Antibody Fv variants against a BON domain-containing protein

The target was a BON domain-containing protein from Alphaproteobacteria, or possibly one domain of it. The site lay mostly on helices and extended into the C-terminal tail.

Target sequence: MGSRDIVGETMEAKAANAVIEELERQAADAPQRLRVQRQGDRVDVRGEIDVDALVMVVVGSMAGGP

Starting Fv: VH: QVQLVQSGAEVKKPGSSVKVSCKASGGSGEHHLFSWVRQAPGQGLEWMGWILPVLDLINYAQKFQGRVIITADESSNTAYMELNSLKSEDTAVYYCAKMLMYIDESSRRGRIAGIAIWGQGTMVTVSS VL: DIVLTQTPLSLPVSLGDQASISCRSSQSLLRSNGNTYLHWYLQKPGQSPKLLIYKASNRFSGVPDRFSGSGSGTDFTLKISRVEAEDLGVYFCSQLLTLRSITFGAGTKLELK

The two are predicted to dock like this:
Amino acid sequence: MGSRDIVGETMEAKAANAVIEELERQAADAPQRLRVQRQGDRVDVRGEIDVDALVMVVVGSMAGGP
Amino acid sequence: QVQLVQSGAEVKKPGSSVKVSCKASGGSGEHHLFSWVRQAPGQGLEWMGWILPVLDLINYAQKFQGRVIITADESSNTAYMELNSLKSEDTAVYYCAKMLMYIDESSRRGRIAGIAIWGQGTMVTVSS
Amino acid sequence: DIVLTQTPLSLPVSLGDQASISCRSSQSLLRSNGNTYLHWYLQKPGQSPKLLIYKASNRFSGVPDRFSGSGSGTDFTLKISRVEAEDLGVYFCSQLLTLRSITFGAGTKLELK
Repeated sequence: MGSRDIVGETMEAKAANAVIEELERQAADAPQRLRVQRQGDRVDVRGEIDVDALVMVVVGSMAGGP
Repeated sequence: QVQLVQSGAEVKKPGSSVKVSCKASGGSGEHHLFSWVRQAPGQGLEWMGWILPVLDLINYAQKFQGRVIITADESSNTAYMELNSLKSEDTAVYYCAKMLMYIDESSRRGRIAGIAIWGQGTMVTVSS
Repeated sequence: DIVLTQTPLSLPVSLGDQASISCRSSQSLLRSNGNTYLHWYLQKPGQSPKLLIYKASNRFSGVPDRFSGSGSGTDFTLKISRVEAEDLGVYFCSQLLTLRSITFGAGTKLELK
């Protein structure tokens, strides 16, 4: 049993959630250019994604803050 | 509070390599995003690259692509920067730094506060 | 790369003066999330840089309120309302719009007349 099973959200889950939530924010910001829809464990994505913004959010969520 | 302690000053000949270490201590067990920045005497700041060891993510500044190797040891919270094929213009203070991220209360997301925590610097002198 | 142009390069002052330092970016530093990715640092002689202002206008912890940052988009200003001896040094702006390229302005030296 790994320590992450006891403490809560895994590193992988934290990163995945950061990706999905940023995609949803981008879609809300520009719905004519991007549509994002959750489908259980997968996400249907149509349009253009700002990848640099995704990277910022993922890295920020993993590095933590003060 | 996180503290960054770097290895000592080095004097190198042209054509050789240097490897500078940076150990993070303190803090609450967060995953570190290490950045390397240098400053030649009397000059401004140049970003060299960053590493996020927990995800094995590395990015190099274009100017240093092919000459710099950034690595880390997660178990010791230590980052390394190796600069190869040294020239006299590589004489500089080399800083490691930590990107300051904080959790935004309303979104519960990490946010970048910039490069806020800097090591003491490592002087590397390249002379013939 | 995003170019940051600081003016002036040297700013002579008397203690107690107001000081104003400009940073202009070659492209907008504002993202659609409402954040502006422009930061200010002070480097005192013989020391590492220290963060003063992040995201254009937010003072970092422990920074006196005589320091203020303003601007959005491409034009940014750092102001010091009453210069003290401890404020002397070189001020850098820095951009972090993406993690692919981090750049700094050339610096503004705040020095006594």

All structures and outcomes here were computed, and none was measured in an assay. Numbering runs sequentially along each chain. Binder residues are marked VH or VL, and unmarked residues belong to the target.

The first variant combined VH Y102→V and VH R109→Y. The old tyrosine had no stable contact, while the arginine lay against A18 and formed a salt bridge with E21. Computed binding held level, and the start remained the running best. VH Y109 hydrogen-bonded to E9 and touched K14, N17, A18 and S61, and VH S107 gained a hydrogen bond to E21. These may have offset the lost salt bridge.

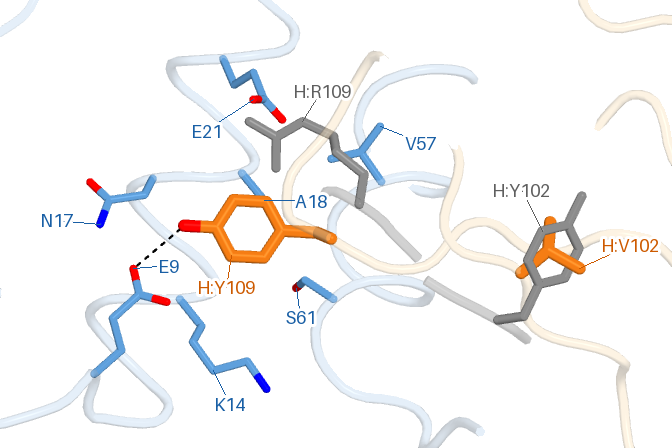
VH R109→Y and VH Y102→V near E9, A18 and E21, with old side chains gray, new ones orange and target residues blue. Dashes in these pictures mark polar contacts in a single prediction; the text goes by what most predictions agree on, which may be fewer bonds.

Next, VH R109→L alone replaced the arginine paired with E21. The variant ranked about the same and was set aside. Leucine rested against E21 and V57, suggesting that nonpolar contact could stand in for the charge pair.

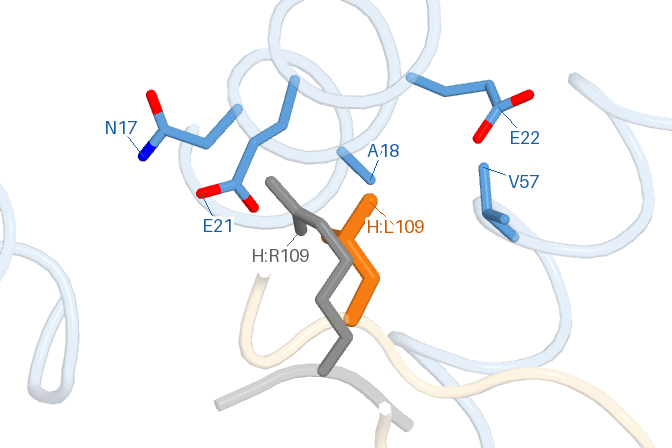
VH R109→L beside A18, E21 and V57.

VH R109→L then returned with VH L100→M, VH M101→S and VH S106→R. VH M101 had lain across G60, A63 and G64, whereas VH L100 and VH S106 had no regular partner. Predicted affinity rose, and all four changes entered the running best. VH S101 hydrogen-bonded to the backbone of A63 and G65, VH M100 reached P66, and VH L109 met E21, E22 and V57, while VH R106 stayed free. Nearby, VH K98 bonded to the G64 backbone, and VH R111 paired with E22 but came close to the like-charged R25. A glycine-rich tail leaves its backbone accessible, which plausibly suited a small hydroxyl side chain, though the gain could not be assigned to one change.

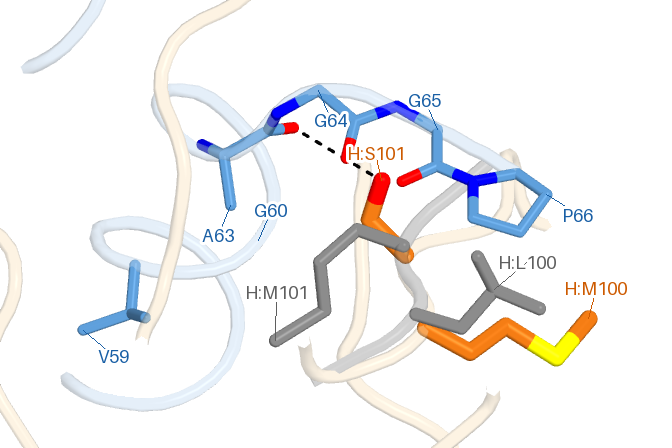
VH M101→S and VH L100→M along A63, G64, G65 and P66.

The next variant carried VH V54→L at M11, VH S101→V at the tail backbone, VH L109→H at E21, E22 and V57, and VL T98→S at D52. Its rank was essentially unchanged, so none was kept. VH L54 added M62, VH H109 hydrogen-bonded to E21 and S61, and VL S98 stayed on D52. Valine touched A63 without serine's hydrogen bonds, so gains and losses may have cancelled.

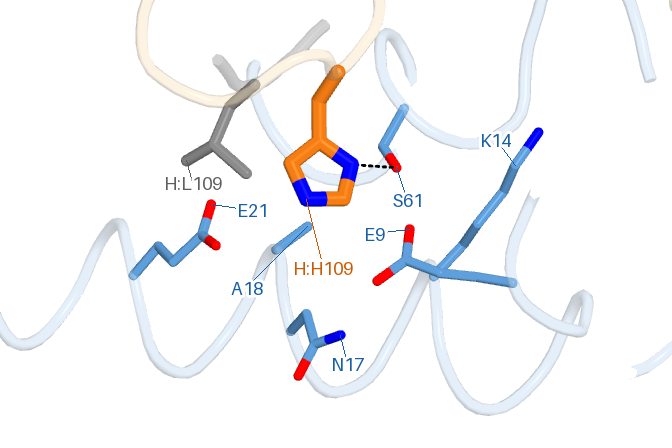
VH L109→H near E21 and S61, with the old binder laid onto the new pose.

VH L57→R and VH M100→L replaced a leucine that grazed V59 and the methionine on P66. Computed binding went down. The arginine found no lasting partner, while VH L100 still touched P66 and VH S101 traded its G65 bond for one to G60. These contacts did not clearly explain the drop.

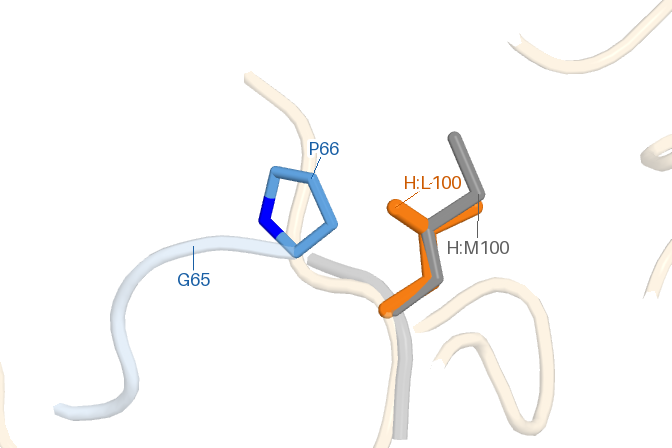
VH M100→L beside G65 and P66.

VH L33→F altered a contact with V59, and the accompanying VH I117→R a faint one with P66. This pair ranked lower than the running best. Phenylalanine covered V59 and A63, and arginine made no stable contact. VH L52 lost A63, and VH S101 exchanged its bonds to A63 and G65 for one to G60, so the ring may have crowded its neighbours.

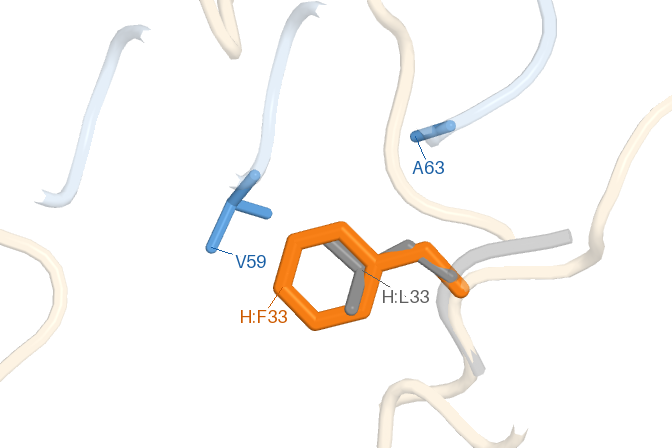
VH L33→F beside V59 and A63.

In the following variant, VH L52→F replaced the leucine on V59 and A63, and VH S101→L the serine bonded to the tail. Predicted affinity fell. The pose shifted, with phenylalanine adding M62, leucine touching only A63, and VH H31 and VH K98 losing their bonds to G64. New backbone bonds formed elsewhere, but the added bulk probably displaced the tail.

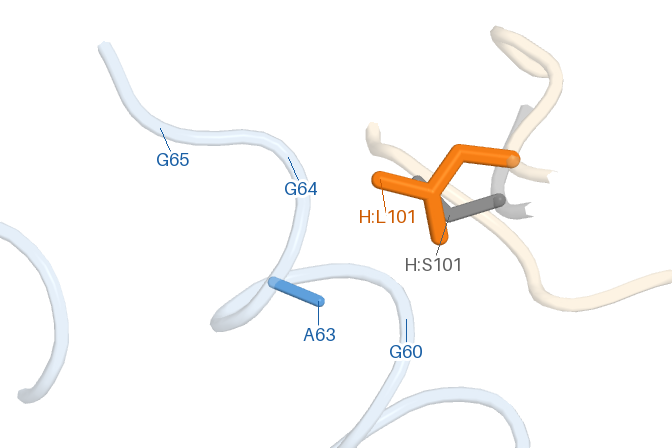
VH S101→L near G60, A63 and G65.

VH H31→Y was paired with VH S101→M. The histidine had shared a backbone hydrogen bond with G64, between serine's partners A63 and G65. The result was a lower rank. Tyrosine leaned on M62, and methionine on G60, A63 and G64. Both positions had exchanged hydrogen bonds for packing, apparently a poor trade at this tail.

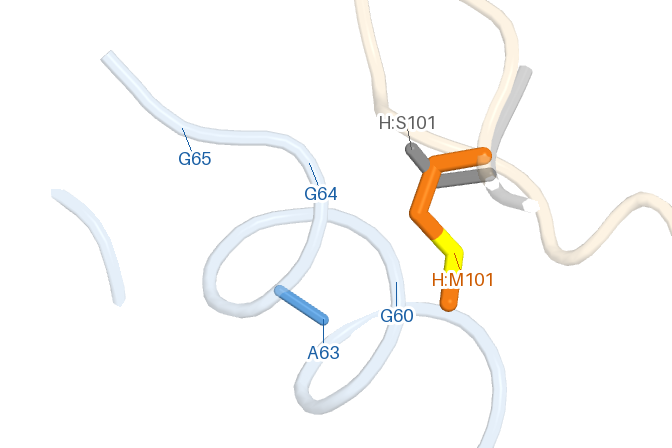
VH S101→M near G60, A63 and G64.

VH H31→N changed the same G64 partner, together with VH G110→T at a glycine that skimmed M56, V57, G60 and S61. Computed binding hardly moved, and the running best stood. Asparagine kept the G64 bond and added one to the M62 backbone, while threonine met G60. Lost packing at A63 and D52 may have balanced this.

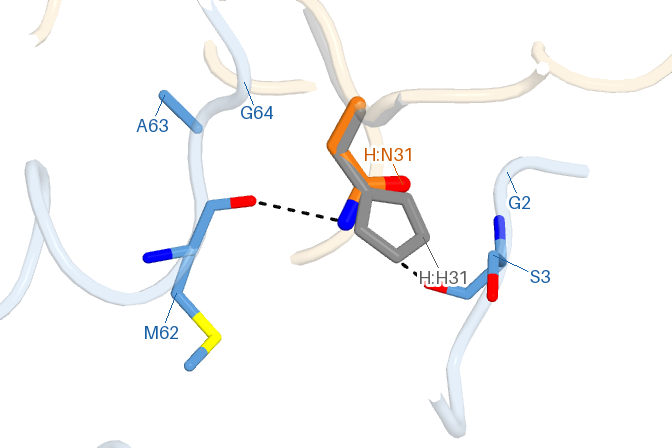
VH H31→N near M62, A63 and G64.

VL L96→N was a single change at a residue that only brushed M56. It ranked higher and became the running best. Asparagine was just as marginal a contact, but VH S101 now bonded to the G60 backbone instead of G65 and touched G64, and the VH G110 backbone bonded to S61. The benefit was probably indirect, through the seating of the neighbouring CDR-H3 loop.

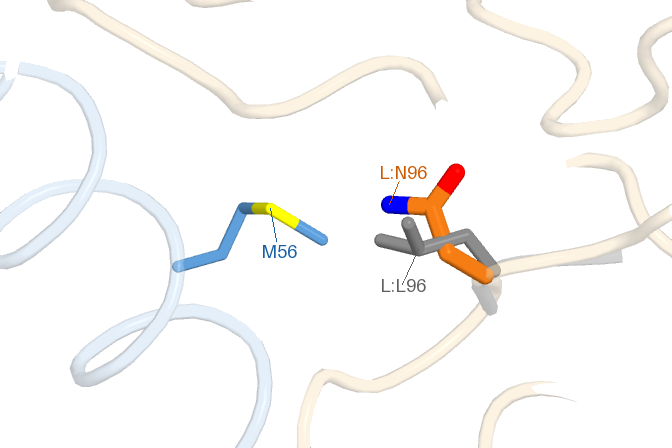
VL L96→N beside M56.

VH L33→Y and VH W50→R replaced two hydrophobic residues resting on V59. Predicted affinity fell steeply. The complex could not be placed reliably, so no new contacts could be read. A hydroxyl and a charge may have been incompatible with the nonpolar surroundings of V59.

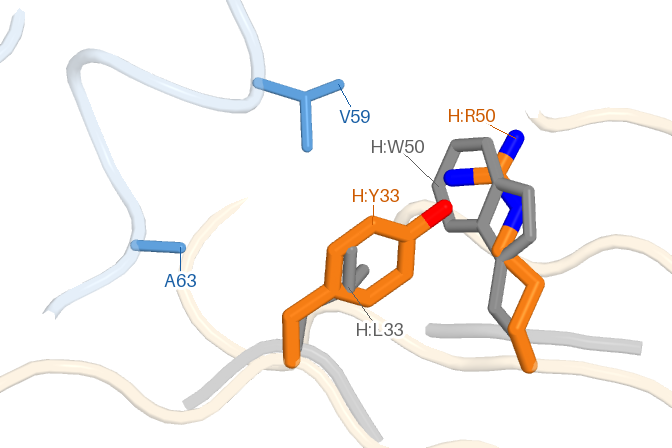
VH L33→Y and VH W50→R with V59 and A63.

VH R111→Y came with VL N33→D. The arginine had bridged to E22 and touched M56 and V57 while sitting near R25, which the asparagine just reached. Computed binding went up, and both changes were carried forward. Tyrosine lay on V57, aspartate settled against R25, and the VL S32 backbone gained a hydrogen bond to R25. Removing a positive charge and adding a negative one near R25 likely outweighed the lost salt bridge, although neither change was tested alone.

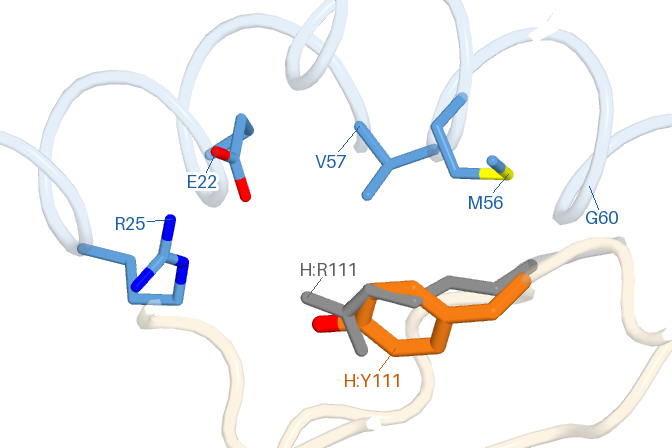
VH R111→Y among E22, R25, M56 and V57.

VH G29→Q added a side chain at a CDR-H1 position with no consistent target contact. It ranked level with the running best and was dropped. Glutamine found no partner either, which probably explained the indifference.

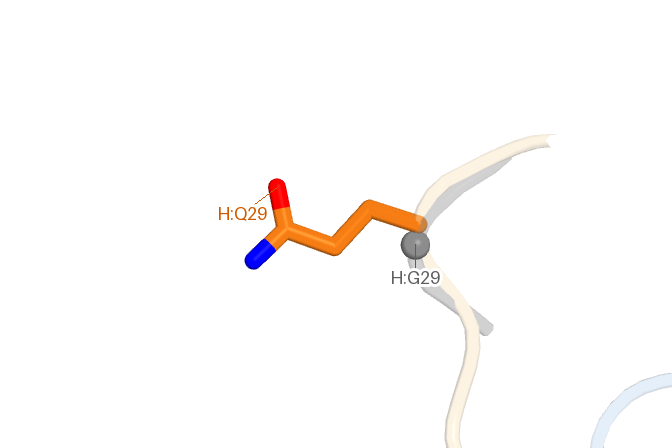
VH G29→Q, with no target residue close enough to draw.

VH Y111→L replaced the ring on V57, and VH I112→M the isoleucine spanning M56, V59 and G60. The variant ranked lower. Leucine made only glancing contacts, though methionine kept the old partners and added A63. Looser packing on V57, or a flexible chain in place of a branched one, could have been responsible.

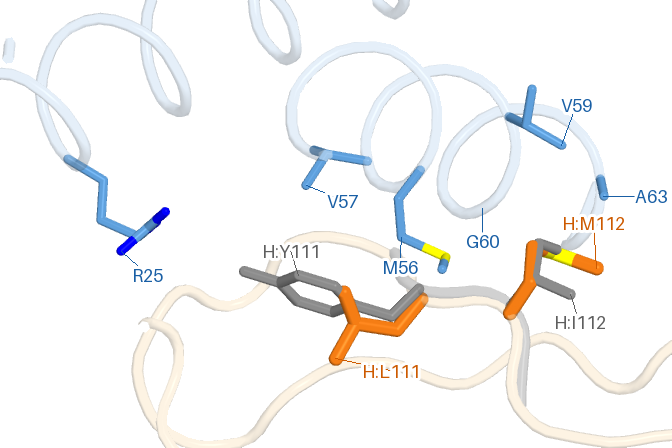
VH I112→M and VH Y111→L against M56, V57, V59 and G60.

VH L52→K and VH Y111→P followed, at the leucine on V59 and A63 and the tyrosine on V57. Computed binding went down sharply. Lysine bonded to the backbone of V59 and S61 but left A63, proline touched M56 and V57, and the tail contacts rearranged, with VH H31 losing G64. Partly burying a charge and constraining CDR-H3 with proline were both plausible costs.

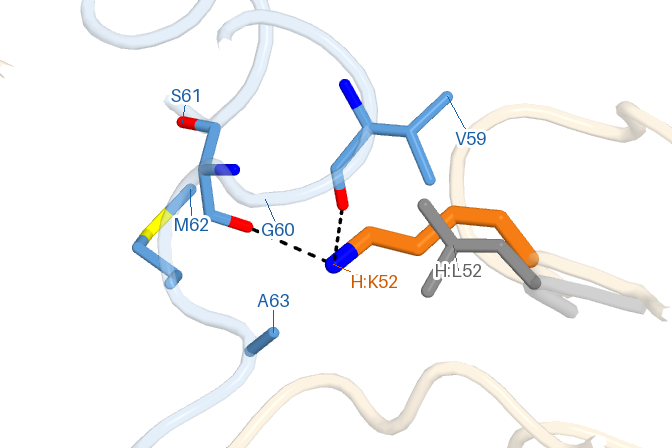
VH L52→K near V59, S61 and A63.

VH G29→E, at the glycine without a partner, was combined with VL S32→A, at a serine hydrogen-bonded to R25 and D29. Predicted affinity stayed about the same, and neither was adopted. Glutamate remained unengaged, and alanine retained just the backbone bond to R25, implying that the serine hydroxyl contributed little.

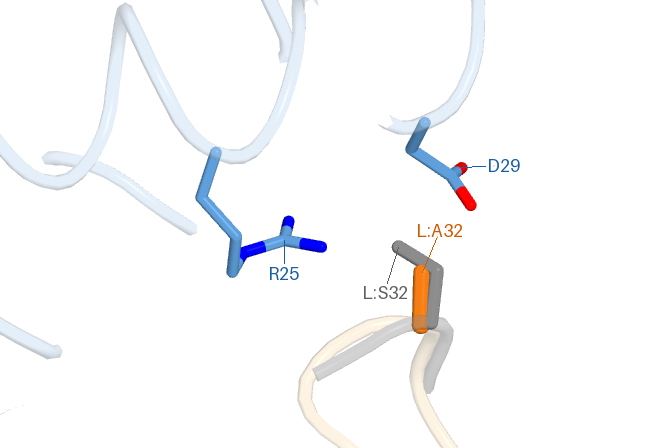
VL S32→A beside R25 and D29.

On its own, VH H31→F replaced the histidine whose backbone held G64. The ranking was similar, leaving the running best in place. Phenylalanine preserved that bond and added R4 and M11, so extra packing at this edge seemed to be worth little.

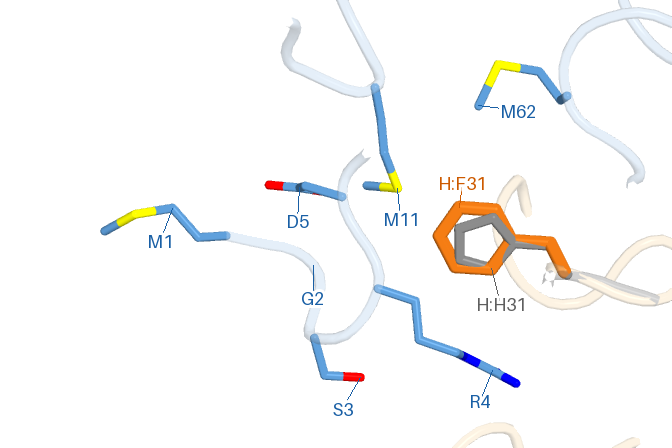
VH H31→F near R4, M11 and M62.

Another variant joined VH L55→I, VH I103→H, VH L109→T and VL Y37→L. VH L55 had touched M62, VH I103 had grazed G60, VH L109 had covered A18, E21 and V57, and VL Y37 had lain on M56. Predicted affinity fell. VH I55 and VH T109 kept the same partners, but VH H103 had none, VL L37 scarcely reached M56, and VL R31 lost A53 and its salt bridge to D50. A loosened VL side was one possible cause among the four changes.

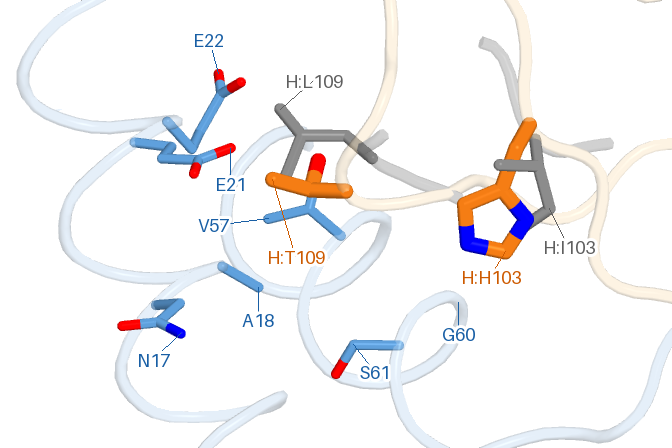
VH L109→T and VH I103→H near A18, E21, V57 and G60.

The best design overall carried VH L100→M, VH M101→S, VH S106→R, VH R109→L, VH R111→Y, VL N33→D and VL L96→N. It ranked far higher than the start, and its interface was predicted with confidence.

Final Fv: VH: QVQLVQSGAEVKKPGSSVKVSCKASGGSGEHHLFSWVRQAPGQGLEWMGWILPVLDLINYAQKFQGRVIITADESSNTAYMELNSLKSEDTAVYYCAKMMSYIDERSRLGYIAGIAIWGQGTMVTVSS VL: DIVLTQTPLSLPVSLGDQASISCRSSQSLLRSDGNTYLHWYLQKPGQSPKLLIYKASNRFSGVPDRFSGSGSGTDFTLKISRVEAEDLGVYFCSQNLTLRSITFGAGTKLELK

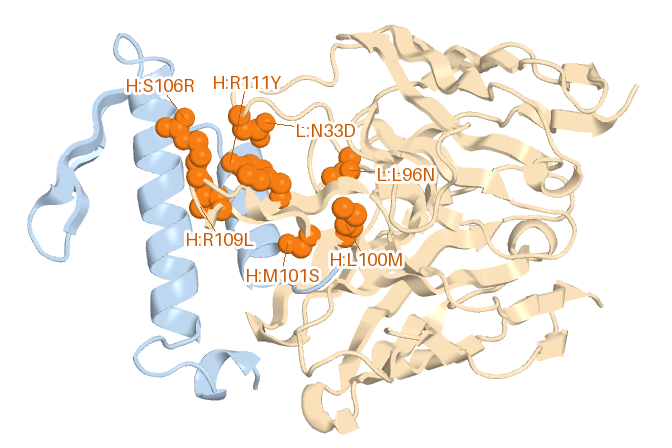
The whole final complex, with the target pale blue, the binder pale orange and side chains that differ from the start as orange spheres.

Taken together, the predictions favored hydrophobic cover over M56, V57 and V59, supplied by VH L33, VH L52, VH Y111, VH I112, VL Y37 and VL L99. At the tail they favored a small residue at VH 101 and hydrogen bonds to the target backbone from VH S101, VH H31 and VH K98, with VH M100 on P66. Around R25 they preferred a neutral ring at VH 111 together with an acid at VL 33, while VL R31 and VL R100 paired with D50 and D52. Asparagine outranked leucine at VL 96 despite little direct contact, and VH 29, VH 31 and VH 109 tolerated several side chains. What they disfavored, always in combined changes, was added charge or larger rings around V59, bulk at VH 101, and loss of the tyrosines on V57 and M56.